Scientist: How does a small helical binder grip a surface where greasy and aromatic side chains lie among charged ones and exposed loop backbone? That is the problem on this Lactobacillus methylated-DNA--[protein]-cysteine S-methyltransferase.

The target sequence is MMLRGGEAGLVSAEFVAEAEGAASSNRQRDLPRPLKEATAWLEAYFEGRELQRPKLHASGTAFQIAVWDQLLQVPYGQTVTYQDLADRLHTAPRAIGGAVGRNPLALFIPCHRVVGSRGQLTGYAWGLERKQWLLDHERSALVIL

The starting minibinder is MSERERERRRRRLRLRDEIAILTVQQLVRYFREQGEIPPSGGDDASAYLRELEARYRRERDAL

Folding the sequences together gives this model.
Amino acid sequence: MMLRGGEAGLVSAEFVAEAEGAASSNRQRDLPRPLKEATAWLEAYFEGRELQRPKLHASGTAFQIAVWDQLLQVPYGQTVTYQDLADRLHTAPRAIGGAVGRNPLALFIPCHRVVGSRGQLTGYAWGLERKQWLLDHERSALVIL
Amino acid sequence: MSERERERRRRRLRLRDEIAILTVQQLVRYFREQGEIPPSGGDDASAYLRELEARYRRERDAL
Repeated sequence: MMLRGGEAGLVSAEFVAEAEGAASSNRQRDLPRPLKEATAWLEAYFEGRELQRPKLHASGTAFQIAVWDQLLQVPYGQTVTYQDLADRLHTAPRAIGGAVGRNPLALFIPCHRVVGSRGQLTGYAWGLERKQWLLDHERSALVIL
Repeated sequence: MSERERERRRRRLRLRDEIAILTVQQLVRYFREQGEIPPSGGDDASAYLRELEARYRRERDAL
């Protein structure tokens, strides 16, 4: 079933009332500026465009910050391994995994771009299905289907 | 477009929409913890999320 049928019917009834209120509400809503900037970046990300990231500062231990800084260097459409990061920071992959899992700003600090040495997805804050989606999205951004 | 292809596109959009919602929820929590969103600002963010979810549902329904 396409969601069109059921949602179209609901959209017609709720849509008339919601559209009048929603259009007025959207124009009257006052999103905090940092959230407005971050959501604009997010919409661009899903369109395959990588804008300049909003200035977001994650607090953490010195080690956590070092790991997250390395993640920020991983380009869109590319991945690194836990072992690569462990080598760079002179530590073990388990320690890298711990810091990656503590990332408070998933997507903006691209922890989804860290994979196992054979490309395996080992963990992600929002589940492996969504991690795989993000990786697939980034790999397909240069291909129009 | 085949029904199998249409279903694959719906699932892909649903995952995108879920990621977007989760990201905004994460941002609201982050900015609140930083003291940059007052309690009333959190209410505005909740309304924004509901409207975004409704928009995403309409887009999926149009497939």

Colleague: It needs to bury the nonpolar surface while giving polar groups partners. The binder's first helix runs from the target's W133 and R130, past F46 and F108, to L35 and L56, while its second helix lies near L31 and T39. All structures and binding effects here are computed, not measured, and may be mistaken. Each mutant is compared with the parent sequence, meaning the best design so far.

Scientist: What happens with F31D and R60Q in the binder?

Colleague: Predicted binding is weaker. F31, in the first helix, rests against the target's P34, L35 and L56. Aspartate keeps none of these contacts, and the binder shifts. A charge probably suits this greasy patch poorly, though R60Q changes too, at a position with no lasting target contact.

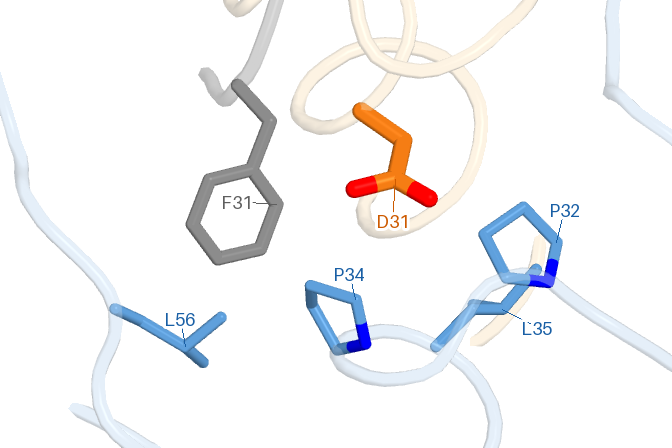
Binder mutation F31D near target P34, L35 and L56, with the old side chain gray, the new one orange and target residues blue. The close-ups each come from a single predicted structure, whose polar contacts are dashed; only those that persist from model to model count as bonds in the text.

Scientist: And E36L with A45F?

Colleague: That is a large predicted loss, with no reliable placement of the binder. Loop residue E36 only grazes the target's P34, and A45, in the second helix, grazes its L31 and L35. Phenylalanine might crowd that space, but such light contacts leave the cause open.

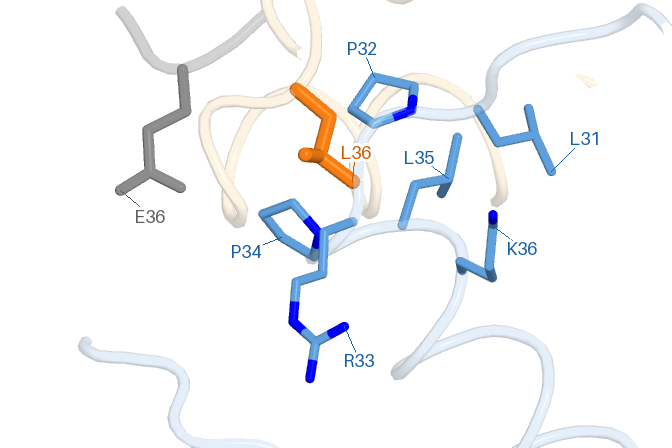
E36L overlaid on the parent pose, near target P32, R33 and P34.

Scientist: How about L15Q and R60L?

Colleague: The pair is predicted to impair binding severely, leaving the pose uncertain. The binder's L15 lies against the target's E129 and W133, whereas its R60 has no stable partner. Polar glutamine plausibly covers the tryptophan ring less well than leucine.

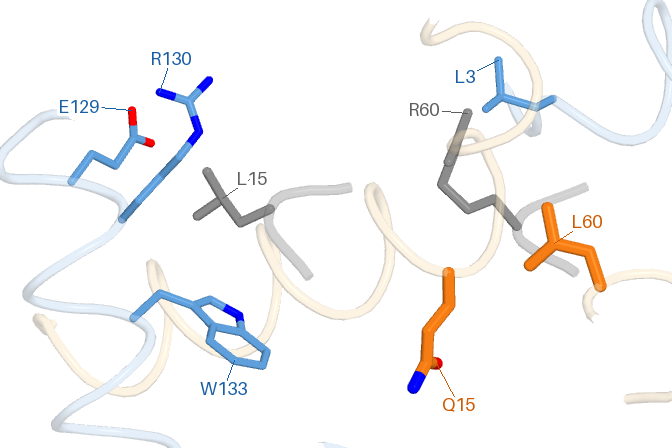
L15Q and R60L overlaid on the parent pose, with target E129, R130 and W133.

Scientist: What about F31V with D61W?

Colleague: This mutant underperforms badly in silico and has no dependable pose. Valine may fill the target's P34, L35 and L56 patch poorly, and its branching disfavors helices. The binder's D61 makes no lasting contact, but a bulky tryptophan there could also contribute.

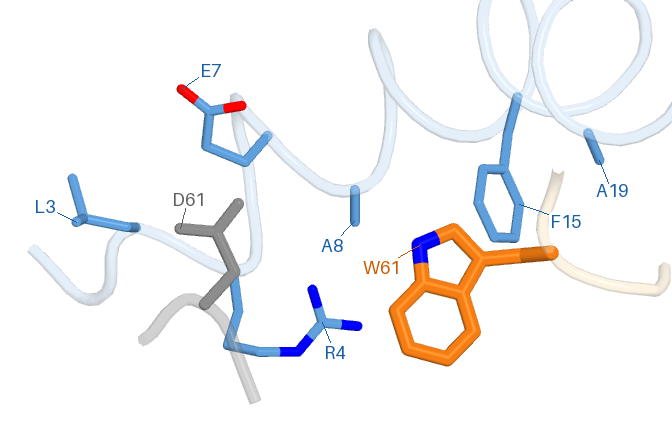
D61W overlaid on the parent pose, with target L3, R4 and F15.

Scientist: Suppose the mutations are L22F and Y48L.

Colleague: Predicted binding is about the same. Phenylalanine at binder position 22 meets the target's W126 and R130, as leucine does. Leucine at 48 keeps the target's L31 but gives up T39. The pose moves, and the binder's E18 stops packing against target R130. The parent sequence stays.

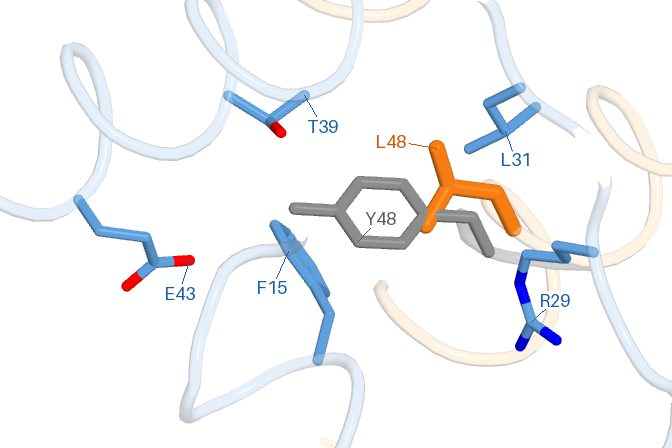
Y48L beside target L31, T39 and E43.

Scientist: And L22E with D61E?

Colleague: Again there is little predicted change. Glutamate at 22 still touches the target's W126 but loses R130, despite their opposite charges, and binder position 61 remains unengaged. In the shifted pose, binder I19 reaches target L107 and binder D44 reaches target D30. Position 22 appears tolerant.

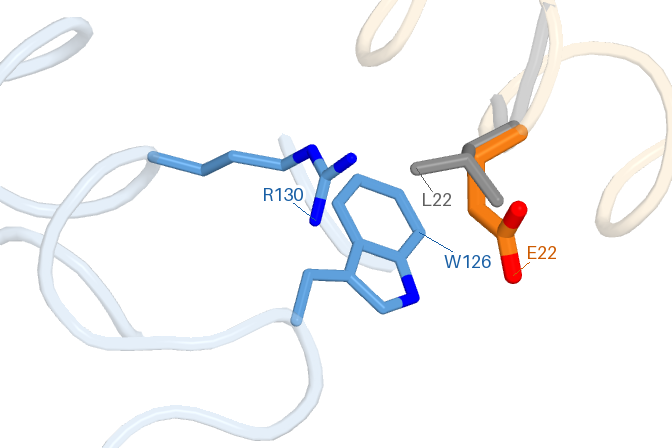
L22E beside target W126 and R130.

Scientist: What does I19L do alongside D61E?

Colleague: Predicted binding is much weaker, and no trustworthy pose emerges. The binder's I19 nestles among the target's F46, W126, R130, W133 and L134. Since D61E is tolerated in the previous mutant, suspicion falls on leucine's different branching, at least in this combination.

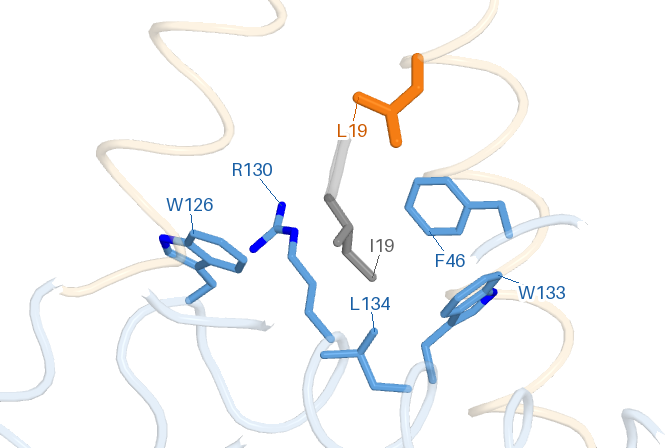
I19L overlaid on the parent pose, among target F46, W126, R130, W133 and L134.

Scientist: How do Y30W and R58K fare?

Colleague: They bring a large predicted loss, without a settled pose. The binder's Y30 lies against the target's L56, H57 and L105 and hydrogen-bonds to the H57 backbone. Tryptophan is bigger and lacks the hydroxyl, so it may not reproduce that fit. R58K is a mild change at a position without stable contacts.

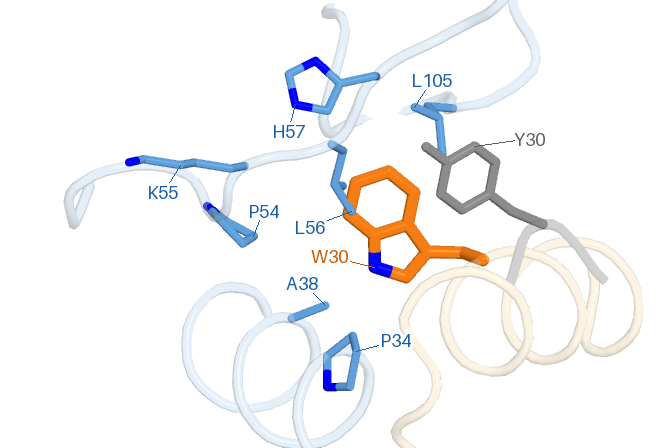
Y30W overlaid on the parent pose, near target L56, H57 and L105.

Scientist: And R16E with L63F?

Colleague: These are predicted to impair binding greatly, and the binder's placement becomes unclear. Its R16 lies against the target's F46 and W133, while its terminal L63 holds nothing steadily. Aromatic faces favor long, positive side chains, so glutamate is the likelier culprit.

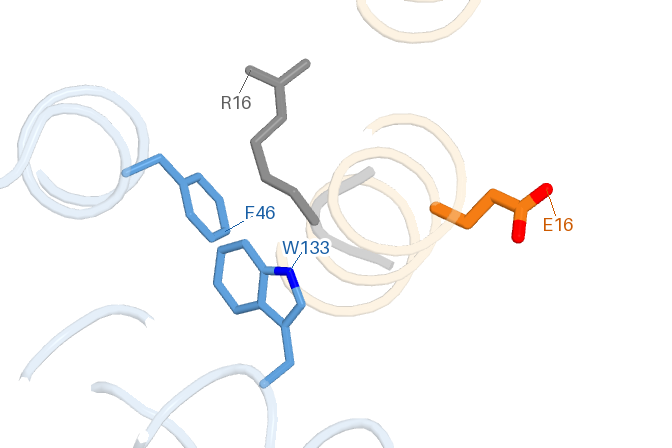
R16E overlaid on the parent pose, beside target F46 and W133.

Scientist: What about R12Y and E51W?

Colleague: Predicted binding is stronger, and this becomes the parent sequence. Tyrosine at 12 preserves arginine's packing and backbone hydrogen bond with the target's W133. Tryptophan at 51 trades a salt bridge to target R29 for packing against S25, N26 and R27, plus a hydrogen bond to the S25 backbone. Binder Y48 also gains target R27 and Q28, and binder I19 gains target L107. Broader coverage may explain the result, but neither mutation can claim it alone.

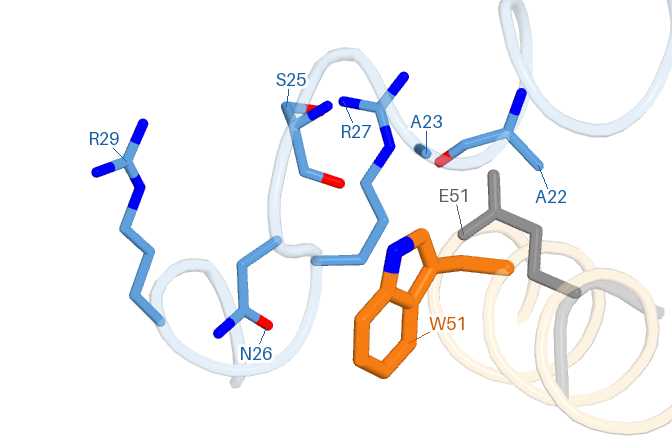
E51W near target S25, N26, R27 and R29.

Scientist: On that background, what do I19L and E36Y do?

Colleague: The mutant underperforms in silico. Leucine keeps most of isoleucine's neighbors but loses the target's L107, while tyrosine at 36 settles onto target P34. As the pose shifts, binder I37 leaves target P32, and binder W51 loses target N26 and its hydrogen bond to S25. Those losses may outweigh the new contact.

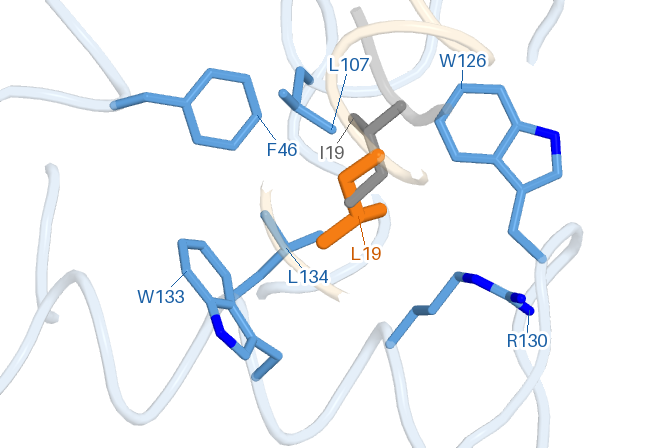
I19L among target F46, L107, W126 and W133.

Scientist: And F31N with D44G?

Colleague: Predicted binding hardly changes, so the parent sequence stands. Asparagine retains only the target's L35, and glycine gives up target D30, just brushing L31. Binder T23 gains target L107 and W126, which may compensate, though binder Y30 loses target L56. So the ring at 31 is dispensable in this setting, and size alone cannot explain the aspartate and valine results.

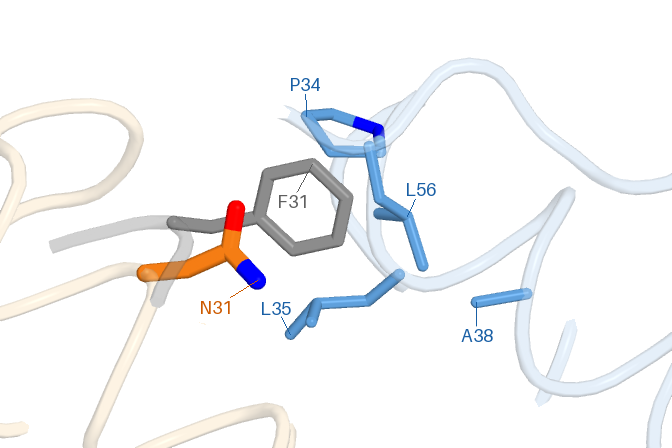
F31N near target P34, L35 and L56.

Scientist: How about T23A with E36Y?

Colleague: That is a predicted gain, and both mutations enter the parent sequence. Alanine keeps the target's L42 but lets go of F108. Tyrosine at 36 covers target P32 and P34, whose rings suit an aromatic partner. The binder resettles, losing some contacts while its D44 forms a salt bridge with target R27 and its Y48 reaches target L35. A small, helix-friendly alanine may permit this fit. E36Y also appears in a losing mutant, so its value may depend on its companion.

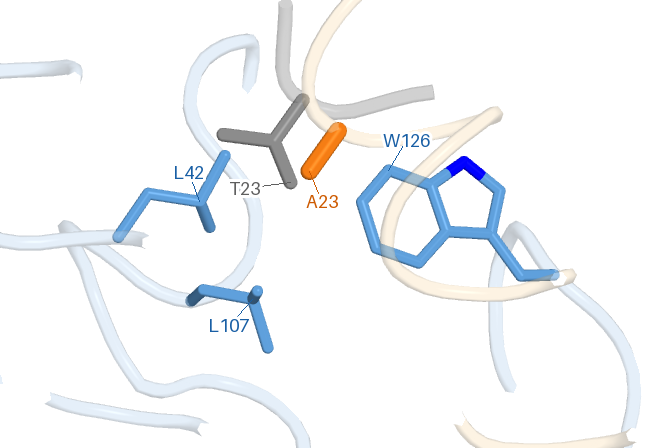
T23A near target L42, L107 and W126, with the old binder overlaid on the new pose.

Scientist: What follows from L27Y and A47T?

Colleague: Predicted binding is far weaker. Tyrosine at 27 keeps leucine's contacts with the target's A38 and F108 and adds P34, while position 47 stays unengaged. But the binder moves: its F31 loses target P34 and L35, and its Y30 exchanges target L56 for A58 and S59. The larger ring seems to displace its neighbors.

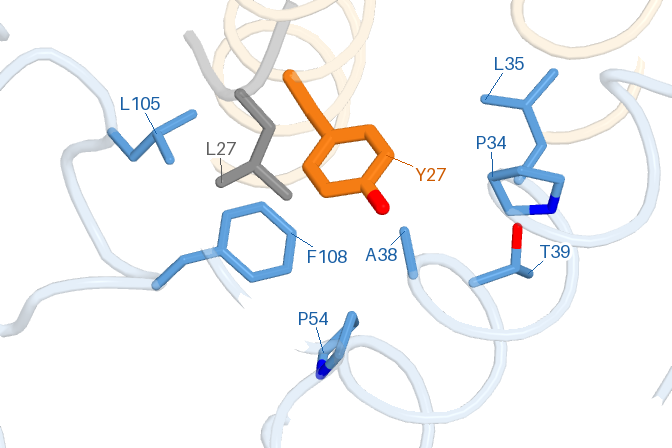
L27Y among target P34, L35, A38 and F108.

Scientist: And I19L together with Y48L?

Colleague: This mutant underperforms heavily in silico. Position 19 keeps its neighbors, but leucine at 48 merely skims the target's L35 and T39, where tyrosine packs against both and L31. The pose shifts, breaking the salt bridge from binder D44 to target R27. Y48L is tolerated earlier, so the cost may reflect the newer pose or the pairing.

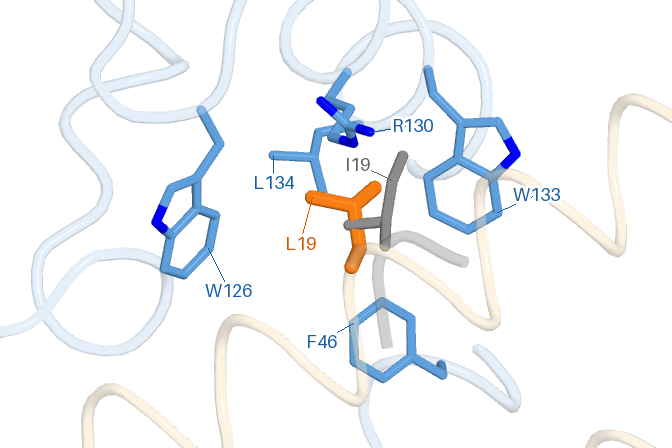
I19L among target F46, W126 and W133, with the old binder overlaid on the new pose.

Scientist: What if I19L comes with R16K?

Colleague: Predicted binding is essentially unchanged, and neither mutation is kept. Despite a shifted pose, lysine still lies against the target's F46 and W133, consistent with a preference for a long, positive side chain. Leucine retains isoleucine's contacts, so it can fit here. The contacts don't explain why its outcomes vary so much.

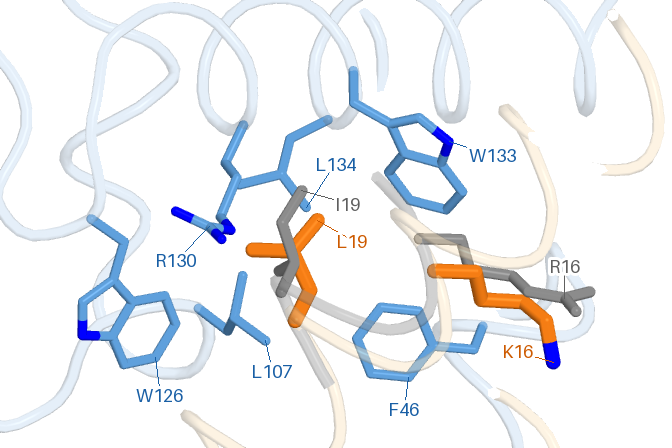
I19L and R16K near target F46, W126 and W133.

Scientist: What about Y30F and R50Q?

Colleague: The predicted loss is large. Phenylalanine still meets the target's L56 and L105, but the hydrogen bond to the H57 backbone disappears. The binder shifts, and its second helix loses contacts with target R27, L35 and T39. Binder position 50 has no stable partner either way, which points toward the missing hydroxyl, as the tryptophan mutant also suggests.

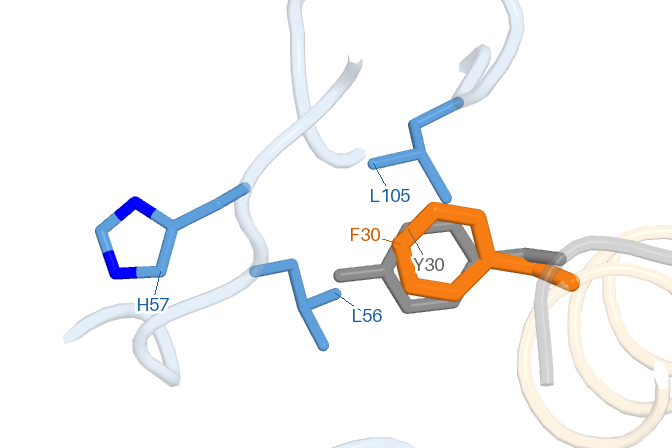
Y30F beside target L56, H57 and L105.

Scientist: And Y12F with L15R?

Colleague: They are predicted to impair binding. Phenylalanine keeps the target's W133 but loses a hydrogen bond that tyrosine makes to H137 in the current parent sequence. Arginine at 15 forms a salt bridge with target E129, yet sits near the like-charged R130, and binder R11 loses its own bridge to E129 as the pose shifts. Either mutation could be responsible.

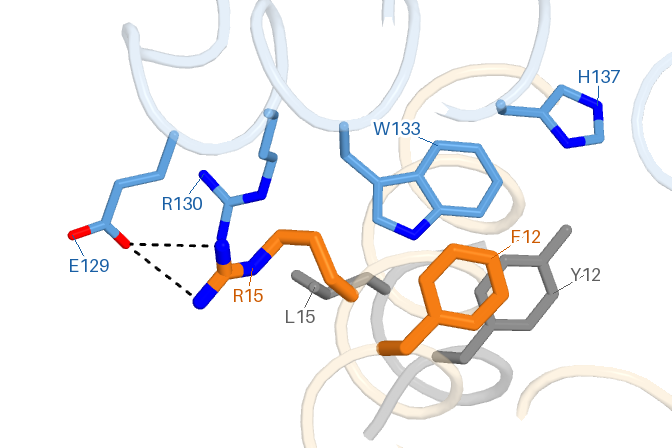
L15R and Y12F near target E129, R130, W133 and H137.

Scientist: Which design comes out best overall?

Colleague: The one carrying R12Y, T23A, E36Y and E51W. It outperforms the starting design in silico with a confidently modelled interface, although its W51 no longer shows a steady target contact.

Its sequence is MSERERERRRRYLRLRDEIAILAVQQLVRYFREQGYIPPSGGDDASAYLRWLEARYRRERDAL

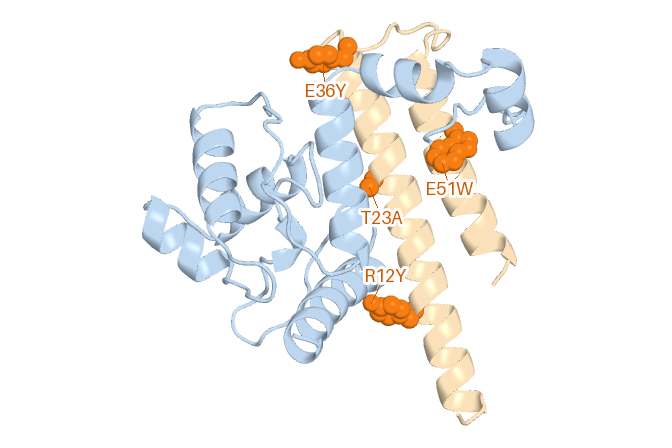
The final complex, with the target pale blue, the binder pale orange and the changed side chains as orange spheres.

Scientist: So what does this target want from a binder?

Colleague: The predictions favor a first helix that covers the target's aromatic cluster around F46, W126 and W133. That means tyrosine at binder position 12, leucine at 15, arginine or lysine at 16, and isoleucine as the safer choice at 19. Further along, they favor alanine at 23, leucine at 27, and tyrosine at 30 to bond with the target's H57 backbone. Binder Q26 makes a similar bond to target A106, though it is never varied.

Aromatic residues at binder positions 31, 36 and 48 cover the target's stretch from L31 to T39, with asparagine tolerated at 31 in one pairing. Salt bridges from binder R11, E18, D44 and R55 complete the interface, while position 22 is flexible.

The predictions argue against glutamine or arginine at 15, acids at 16 or 31, valine at 31, a bulky ring at 27, and losing the hydroxyl at 30. Because the mutations all come in pairs, each preference remains an inference.